The target is a UPF0033 domain-containing protein from Catenovulum.

Target sequence: MEIDQFIDAVGLACPMPILKFKQNTKTLATGSIVKVTTSDPDSVNDFNAYSKHKGYRIIDRSVGSNLFEFIIQI

Starting nanobody, numbered sequentially along the chain: QVQLVESGGGLAQAGGSLRLSCAASGRGFERYLFAWFRQPPGKEREFVAAGATGIFPAYYADSVKGRFTISRDNAKNTVYLQMNSLKPEDTAVYYCAAFHLVSNDPDDPDFYWGQGTQVTVSS

In silico complex, binder last:
């Protein structure tokens, strides 16, 4: 699976990862695949809620100790 | 576009309370995520609080968690920051900020910012 964009949001407290995601993806074509990495555990619920609101699909999610990764099709 | 005007700043004693207001004008108040940032003297602007929308809960910096509360009144197009148990380190210029949740317009700034309101907490 080809990743069209990587977004590093490690070290950012919520809601900043969502804001960075929106700003970095606003010019990407519909269907683009974006990988986001975060460190705030609240980001899991944030990306679930935002993706549902926008109609994006979370293809994969990885939850580790203080490291969270999302693969999202926009 | 949204225009933001902060008010409610001033001088407080340690342990006291203040309530900041951020009046928003323009279209689509309910479509913005609102946040409070602050800039302490000689330091960079830092995040304080955000959220309390229909799709996001409220978020707080660790340094203010349990003491500050963000809220909004959609009828008045106003966002509030209730600041309790104030400490001298809370002294800063406080800024209201807005981020448009649904717009993908590349010309939109990251945030729309107010002019700021000074909060000074003495010991």

Every structure and change in binding described here comes from a model's prediction of the interface, not from measurement.

The first variant changed V to D at position 102 and S to Q at position 103, both in CDR3, and the modelled interaction became stronger. The starting nanobody had no reliable placement on the target. Now its D102 packed against and hydrogen-bonded to target H53, while backbone hydrogen bonds linked D102 to target K54 and Q103 to target K22. An acid plausibly suited this basic patch, although neither mutation was tested alone. This variant became the reference.

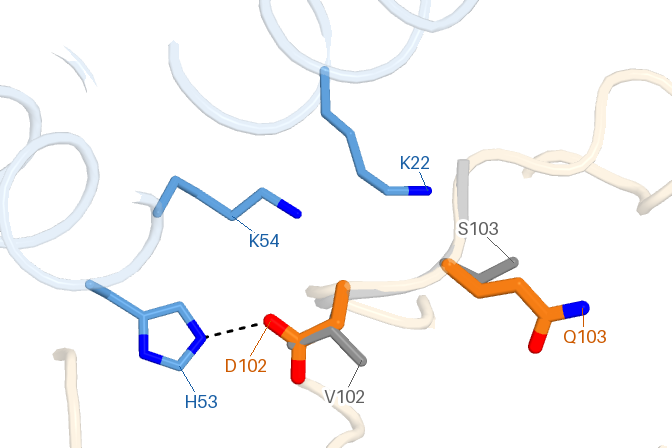
V to D at 102 and S to Q at 103 near target K22, H53 and K54, with old side chains gray, new ones orange and target residues blue. Only one of the repeated predictions is pictured each time, with dashes for its possible hydrogen bonds; the description keeps to bonds found in a majority of the models.

Changing F to T at position 99 and P to M at position 109, also in CDR3, weakened the modelled interaction. The binder's F99 had lain against target L19, K22 and Q23, whereas the smaller threonine reached only L19. Its M109 merely grazed target Q23, which may have been too little compensation. The reference was kept.

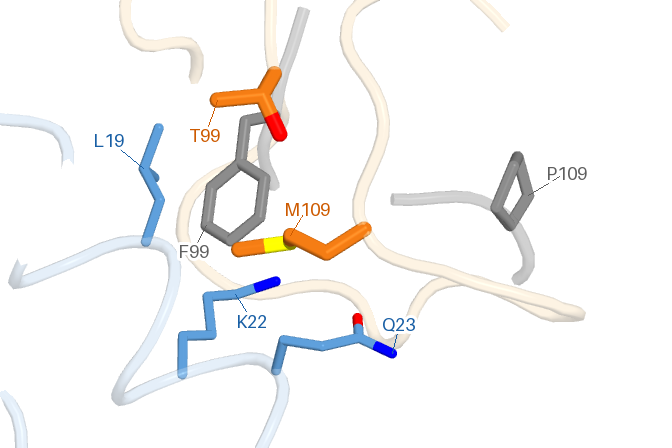
F to T at 99 and P to M at 109, with target L19, K22 and Q23.

With L to P at position 33 in CDR1 and D to E at position 102, the modelled interaction was much weaker. No dependable pose remained. Binder L33 had packed on target P15 and L19, and proline could have distorted its backbone. Alternatively, the longer glutamate may have fitted poorly beside target H53. Both mutations were discarded.

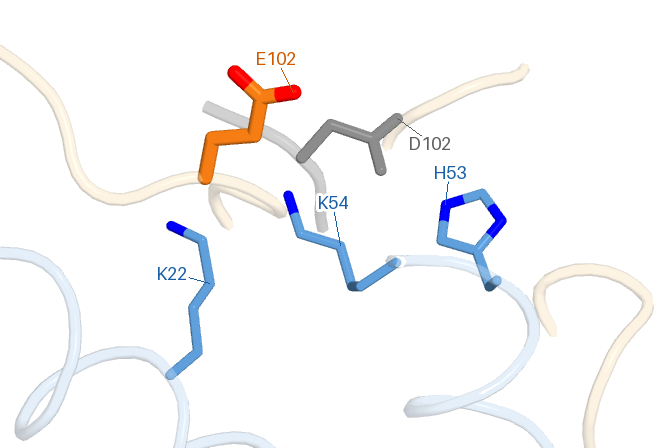
D to E at 102, overlaid on the earlier design's pose, with target K22, H53 and K54.

The next variant combined A to Q at position 52 in CDR2, N to D at position 104 in CDR3 and P to M at position 109. Its modelled interaction was stronger. Binder N104 had rested on target K26, but D104 formed a salt bridge with target K54, and binder Y59 gained packing on target D42. Binder positions 52 and 109 made no consistent contact before or after. The charge pair was the most visible explanation, though indirect effects remained possible. All three mutations entered the reference.

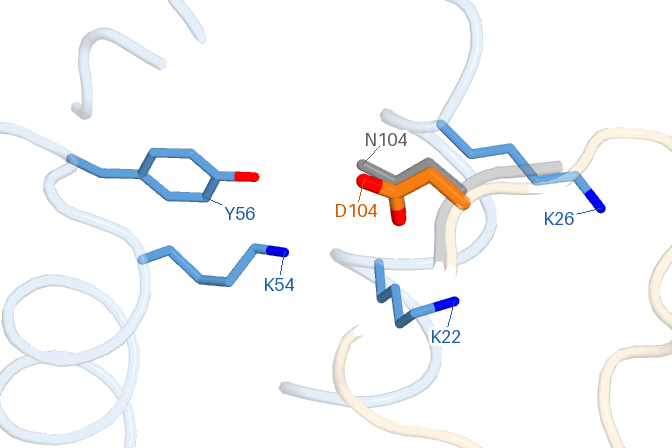
N to D at 104, with target K22, K26, K54 and Y56.

I to V at position 55 in CDR2, together with D to E at position 104, gave a weaker modelled interaction. Valine packed on target A49 and H53 as isoleucine had, and glutamate kept the salt bridge to target K54. The contacts therefore did not explain the decline, and the reference stood.

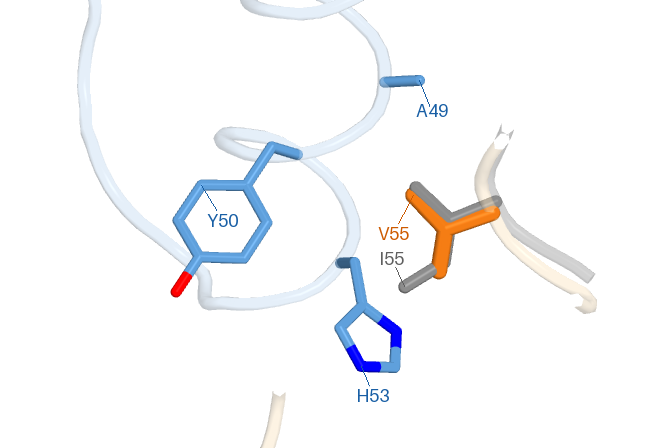
I to V at 55, with target A49, Y50 and H53.

The modelled interaction also weakened with H to N at position 100 and Q to S at position 103. Both CDR3 positions kept their backbone hydrogen bonds to target K22. Elsewhere, binder F99 and M109 gained contacts around target K22 and Q23, but binder L101 lost its backbone hydrogen bond to target Y50, and D102 its packing on target H53. This seemed an unfavorable trade, and the variant was dropped.

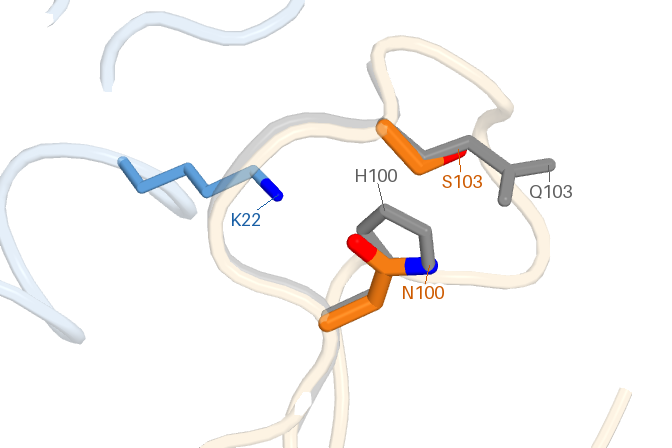
Q to S at 103 and H to N at 100, with target K22.

F to T at position 99, H to N at position 100 and Q to S at position 103 together strengthened the modelled interaction. Binder T99 hydrogen-bonded to target K22, replacing the phenylalanine's packing on L19 and K22. Binder N100 kept its backbone bond to K22, that of position 103 moved to target K54, and L101 exchanged target Y50 for H53. Only T99 distinguished this variant from the preceding one, so threonine made the difference here, despite having appeared earlier in a weaker variant. Its value evidently depended on the surrounding sequence. This became the reference.

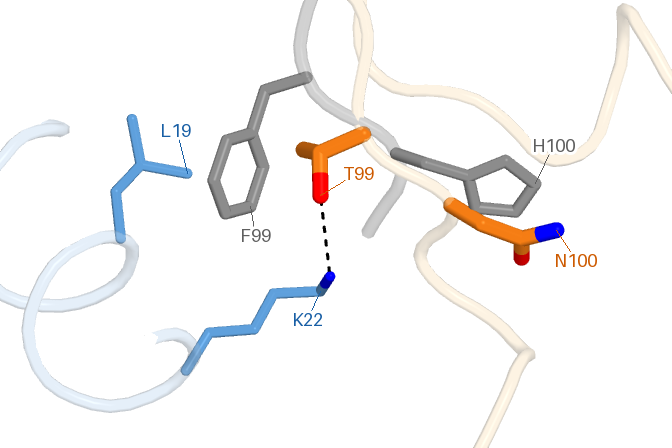
F to T at 99 and H to N at 100, with target L19 and K22.

A variant carrying F to Y at position 56, L to I at position 101 and S to Y at position 103 had a far weaker modelled interaction. It could not be placed reliably. Binder F56 in CDR2 had packed on target I18, D46 and Y50, where an added hydroxyl might not fit. Branching or bulk at binder positions 101 and 103 could equally have disturbed their backbone bonds to target H53 and K54. None was retained.

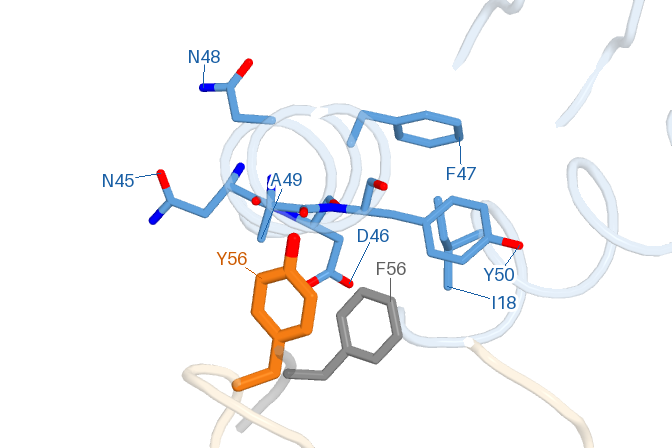
F to Y at 56, overlaid on the earlier design's pose, with target I18, D46, A49 and Y50 among the residues shown.

The single mutation P to V at position 106 in CDR3 greatly weakened the modelled interaction. Valine kept the proline's packing on target K26 and also reached T27. However, binder L101 and S103 lost their backbone bonds to target H53 and K54, and I55 left target A49. Proline restricts the backbone and probably held the loop in a shape that new contacts elsewhere could not make up for. It stayed.

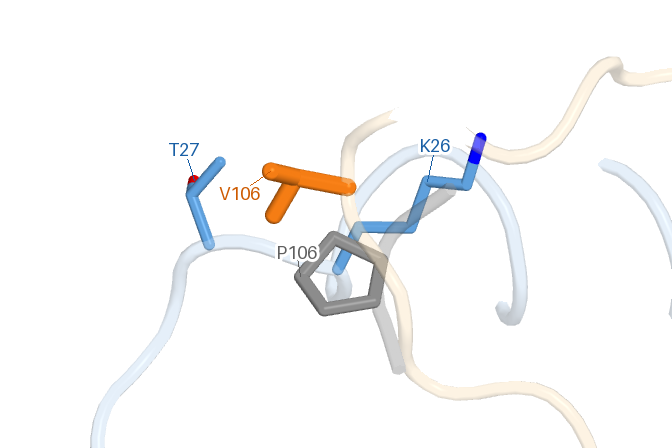
P to V at 106, with target K26 and T27.

P to T at position 57 in CDR2 likewise left the modelled interaction much weaker. The proline had only brushed target D46, and threonine made no lasting contact. Yet binder L101 lost its backbone bond to target H53, and D110 its packing on target K26. These effects in another loop suggested a structural role for the proline, which was kept.

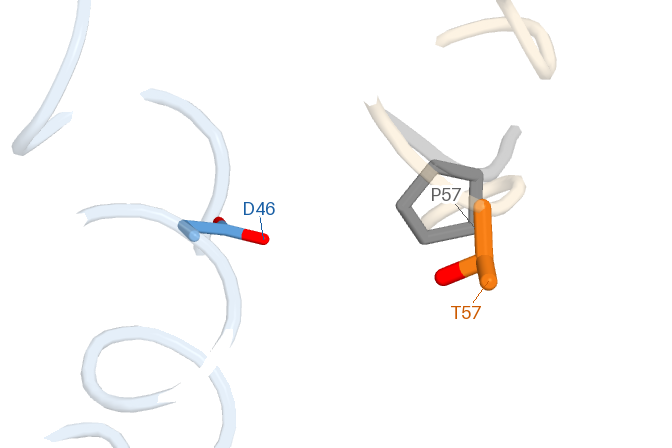
P to T at 57, with target D46.

When L to Q at position 101 was paired with M to D at position 109, the modelled interaction weakened sharply. Binder Q101 lacked the backbone bond to target H53 and only skimmed K22 and Y50. In the reference, binder M109 packed on target K22 and K26 and made a backbone bond to K22. Aspartate still touched K26 and formed a salt bridge with K22, but binder T99 lost its hydrogen bond to that lysine, perhaps through competition. The reference was unchanged.

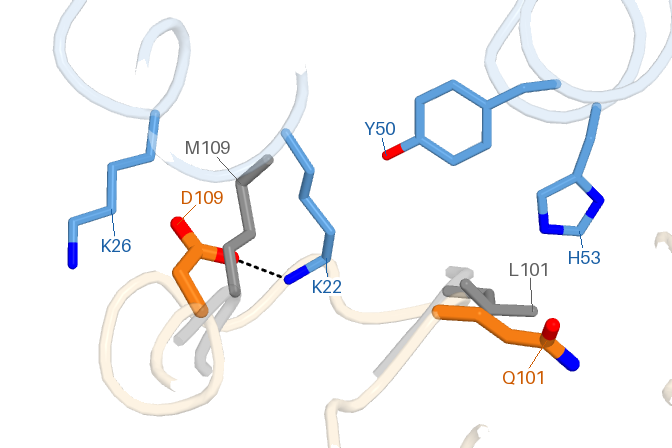
M to D at 109 and L to Q at 101, with target K22, K26, Y50 and H53.

M to P at position 109, which restored the starting residue, made the modelled interaction far weaker. Proline scarcely reached target K26 and lost the contacts with K22, while binder T99 and L101 lost their hydrogen bonds to the target. Methionine, which had made no steady contact when adopted, thus mattered in this background and was retained. Its flexible side chain probably suited the hydrocarbon stems of the two lysines.

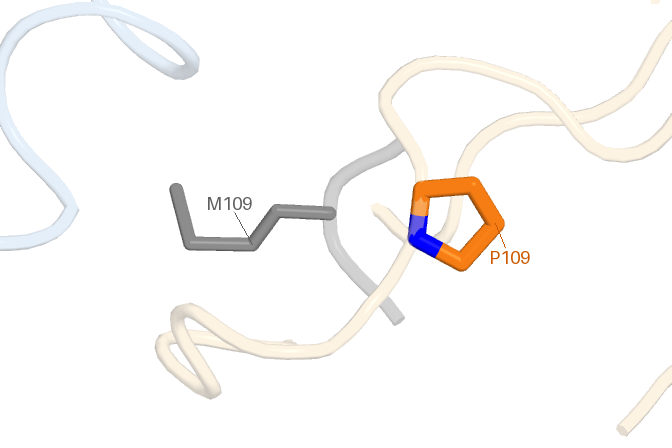
M to P at 109, with the old binder overlaid on the new pose and no target residue near enough to draw.

Q to R at position 52 with T to D at position 99 produced a weaker modelled interaction. Binder position 52 still made no steady contact. Binder D99 replaced the hydrogen bond to target K22 with a salt bridge, but the backbone bonds from binder L101, D102 and M109 to target H53, K54 and K22, respectively, disappeared. The charge pair may have come at the expense of the loop's fit. Neither mutation was kept.

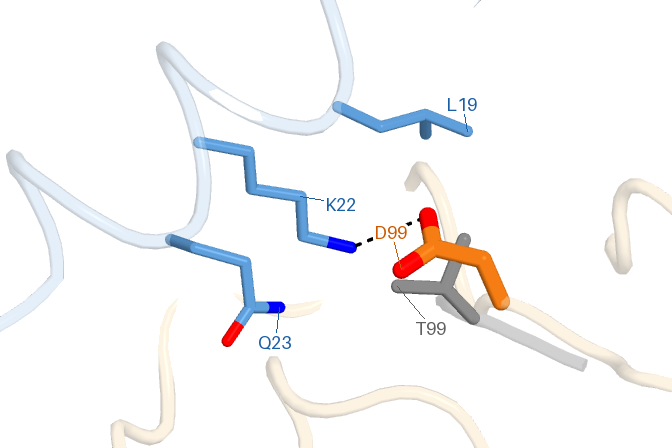
T to D at 99, with target L19, K22 and Q23.

With F to L at position 111 in CDR3, the modelled interaction became much stronger. Both side chains packed on target L19. Binder T99 gained packing on target K22, D110 shifted its packing from target K26 to Q23, and M109 lost its backbone bond to K22. The smaller leucine may have let the loop settle more comfortably against this helix, though the contacts alone hardly accounted for so large a gain. This variant became the reference.

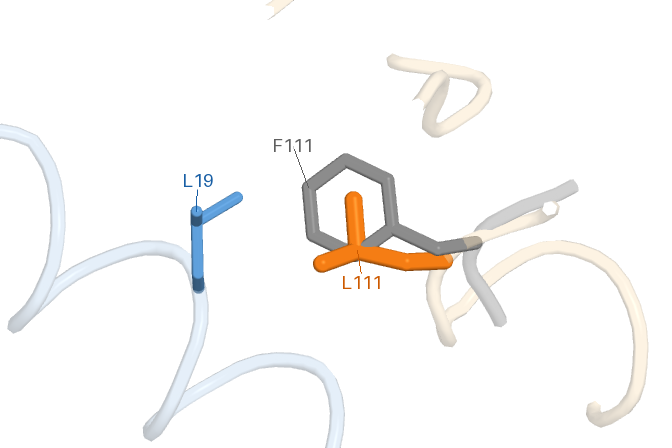
F to L at 111, with target L19.

Combining F to W at position 56, Y to F at position 59 and T to W at position 99 weakened the modelled interaction severely. No credible pose was found. The mutations removed the hydroxyls with which binder Y59 and T99 could hydrogen-bond to target D46 and K22, and they put bulky tryptophans at two contact positions. Any of these changes could have been responsible, and all were rejected.

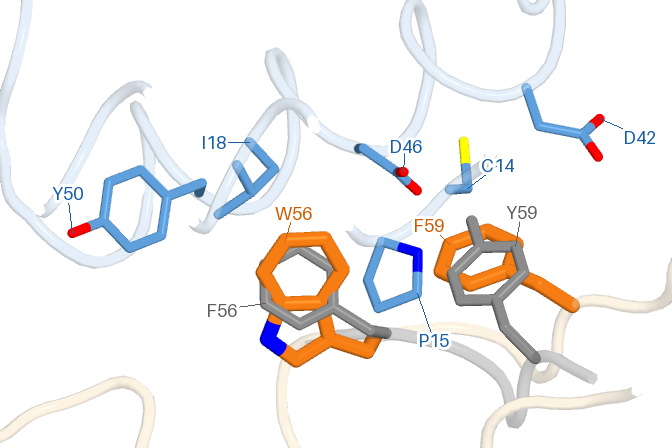
F to W at 56 and Y to F at 59, with target C14, P15, I18, D42, D46 and Y50.

The modelled interaction was far weaker with I to L at position 55, L to Y at position 101 and D to Q at position 102. Again the placement was uncertain. All three binder positions had contacted target H53, so altering their shapes and removing the charge at 102 may have overtaxed one small site. The reference stood.

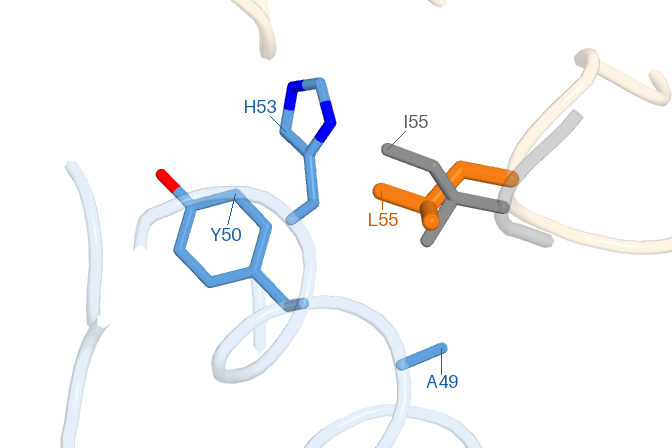
I to L at 55, with target A49, Y50 and H53.

L to Y at position 101, D to T at position 102 and D to N at position 110 also gave a much weaker modelled interaction. Binder Y101 lost the backbone bond to target H53 and barely met K22 and Y50. Binder T102 packed on H53 without the aspartate's hydrogen bonds, and N110 lost both the salt bridge to target K26 and the packing on Q23. Removing two acids from a basic surface probably contributed. The variant was discarded.

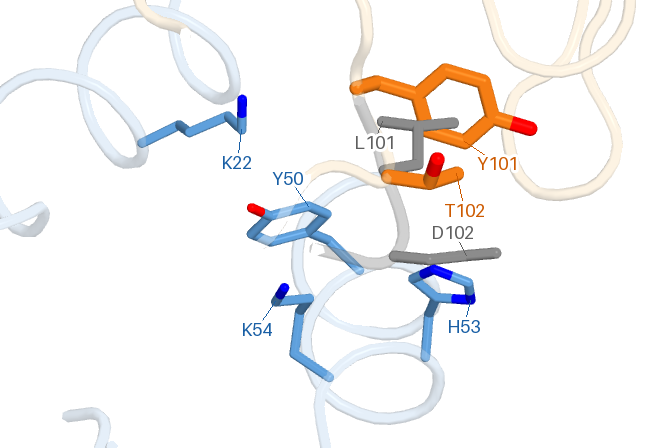
L to Y at 101 and D to T at 102, with target K22, Y50, H53 and K54.

A to L at position 50 and I to T at position 55, both in CDR2, greatly weakened the modelled interaction. Binder L50 still packed on target P15, and T55 kept the packing on target A49 and H53 while adding a hydrogen bond to H53. However, binder Y59 left target D42, T99 lost its bond to target K22, and the backbone bond of L101 moved from target H53 to K54. Extra bulk at 50 or polarity at 55 may have shifted the binder. The reference was retained.

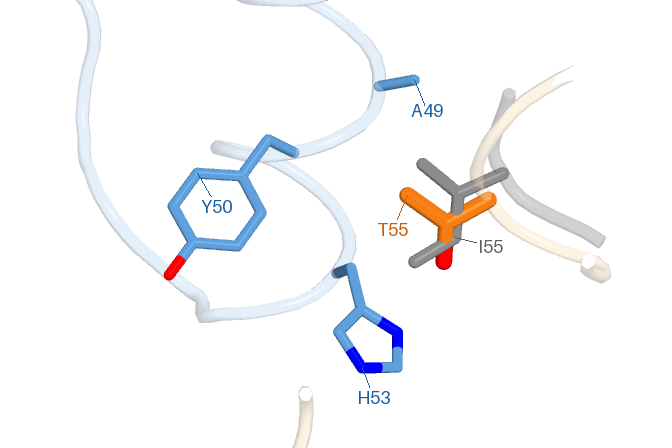
I to T at 55, with target A49, Y50 and H53.

The best design overall was the variant that introduced leucine at position 111. It differed from the start by Q52, T99, N100, D102, D104, M109 and L111, with position 103 back at serine. Its interface was confidently predicted, and its modelled interaction was far stronger than that of the starting nanobody.

Final sequence: QVQLVESGGGLAQAGGSLRLSCAASGRGFERYLFAWFRQPPGKEREFVAAGQTGIFPAYYADSVKGRFTISRDNAKNTVYLQMNSLKPEDTAVYYCAATNLDSDDPDDMDLYWGQGTQVTVSS

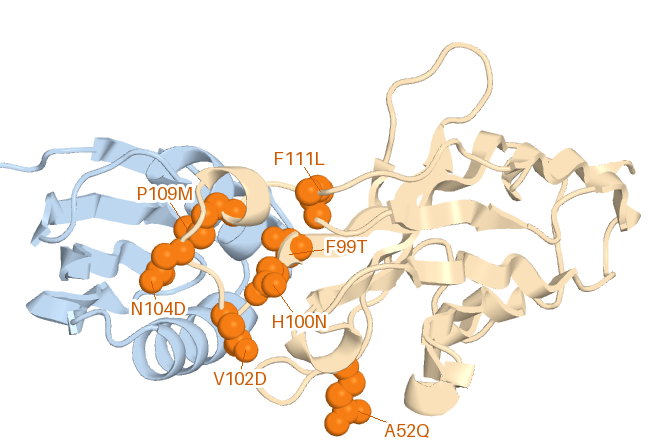
The final complex, with the target pale blue, the binder pale orange and side chains that differ from the start as orange spheres.

The predictions favored a binder that covered the target's nonpolar surface with closely fitted side chains. Framework F37 and F47 met target M16, F47 and the small A50 met target P15, and leucine was preferred to phenylalanine at 111 against target L19. In CDR2, I55 lay on target A49 and H53, and F56 on target I18, D46 and Y50. Binder Y59 spanned target C14, P15, D42 and D46, hydrogen-bonding to the last.

Along the target's basic surface, the predictions favored acids at specific binder positions: D102 at target H53, D104 at K54 and D110 at K26. Target K22 was best served by the small, neutral T99 and by M109, while binder residues 100 to 103 made backbone bonds to target K22, H53 and K54. The clearest changes to avoid were replacing the binder's proline at 57 or 106 and putting proline at 109. Variants with acids at 99 or 109, longer acids at 102 or 104, larger aromatics at 56 or any tested replacement of I55 or L101 were also disfavored, although each carried other mutations. A new salt bridge or hydrogen bond did not ensure a stronger predicted interaction when the existing CDR3 contacts were disturbed.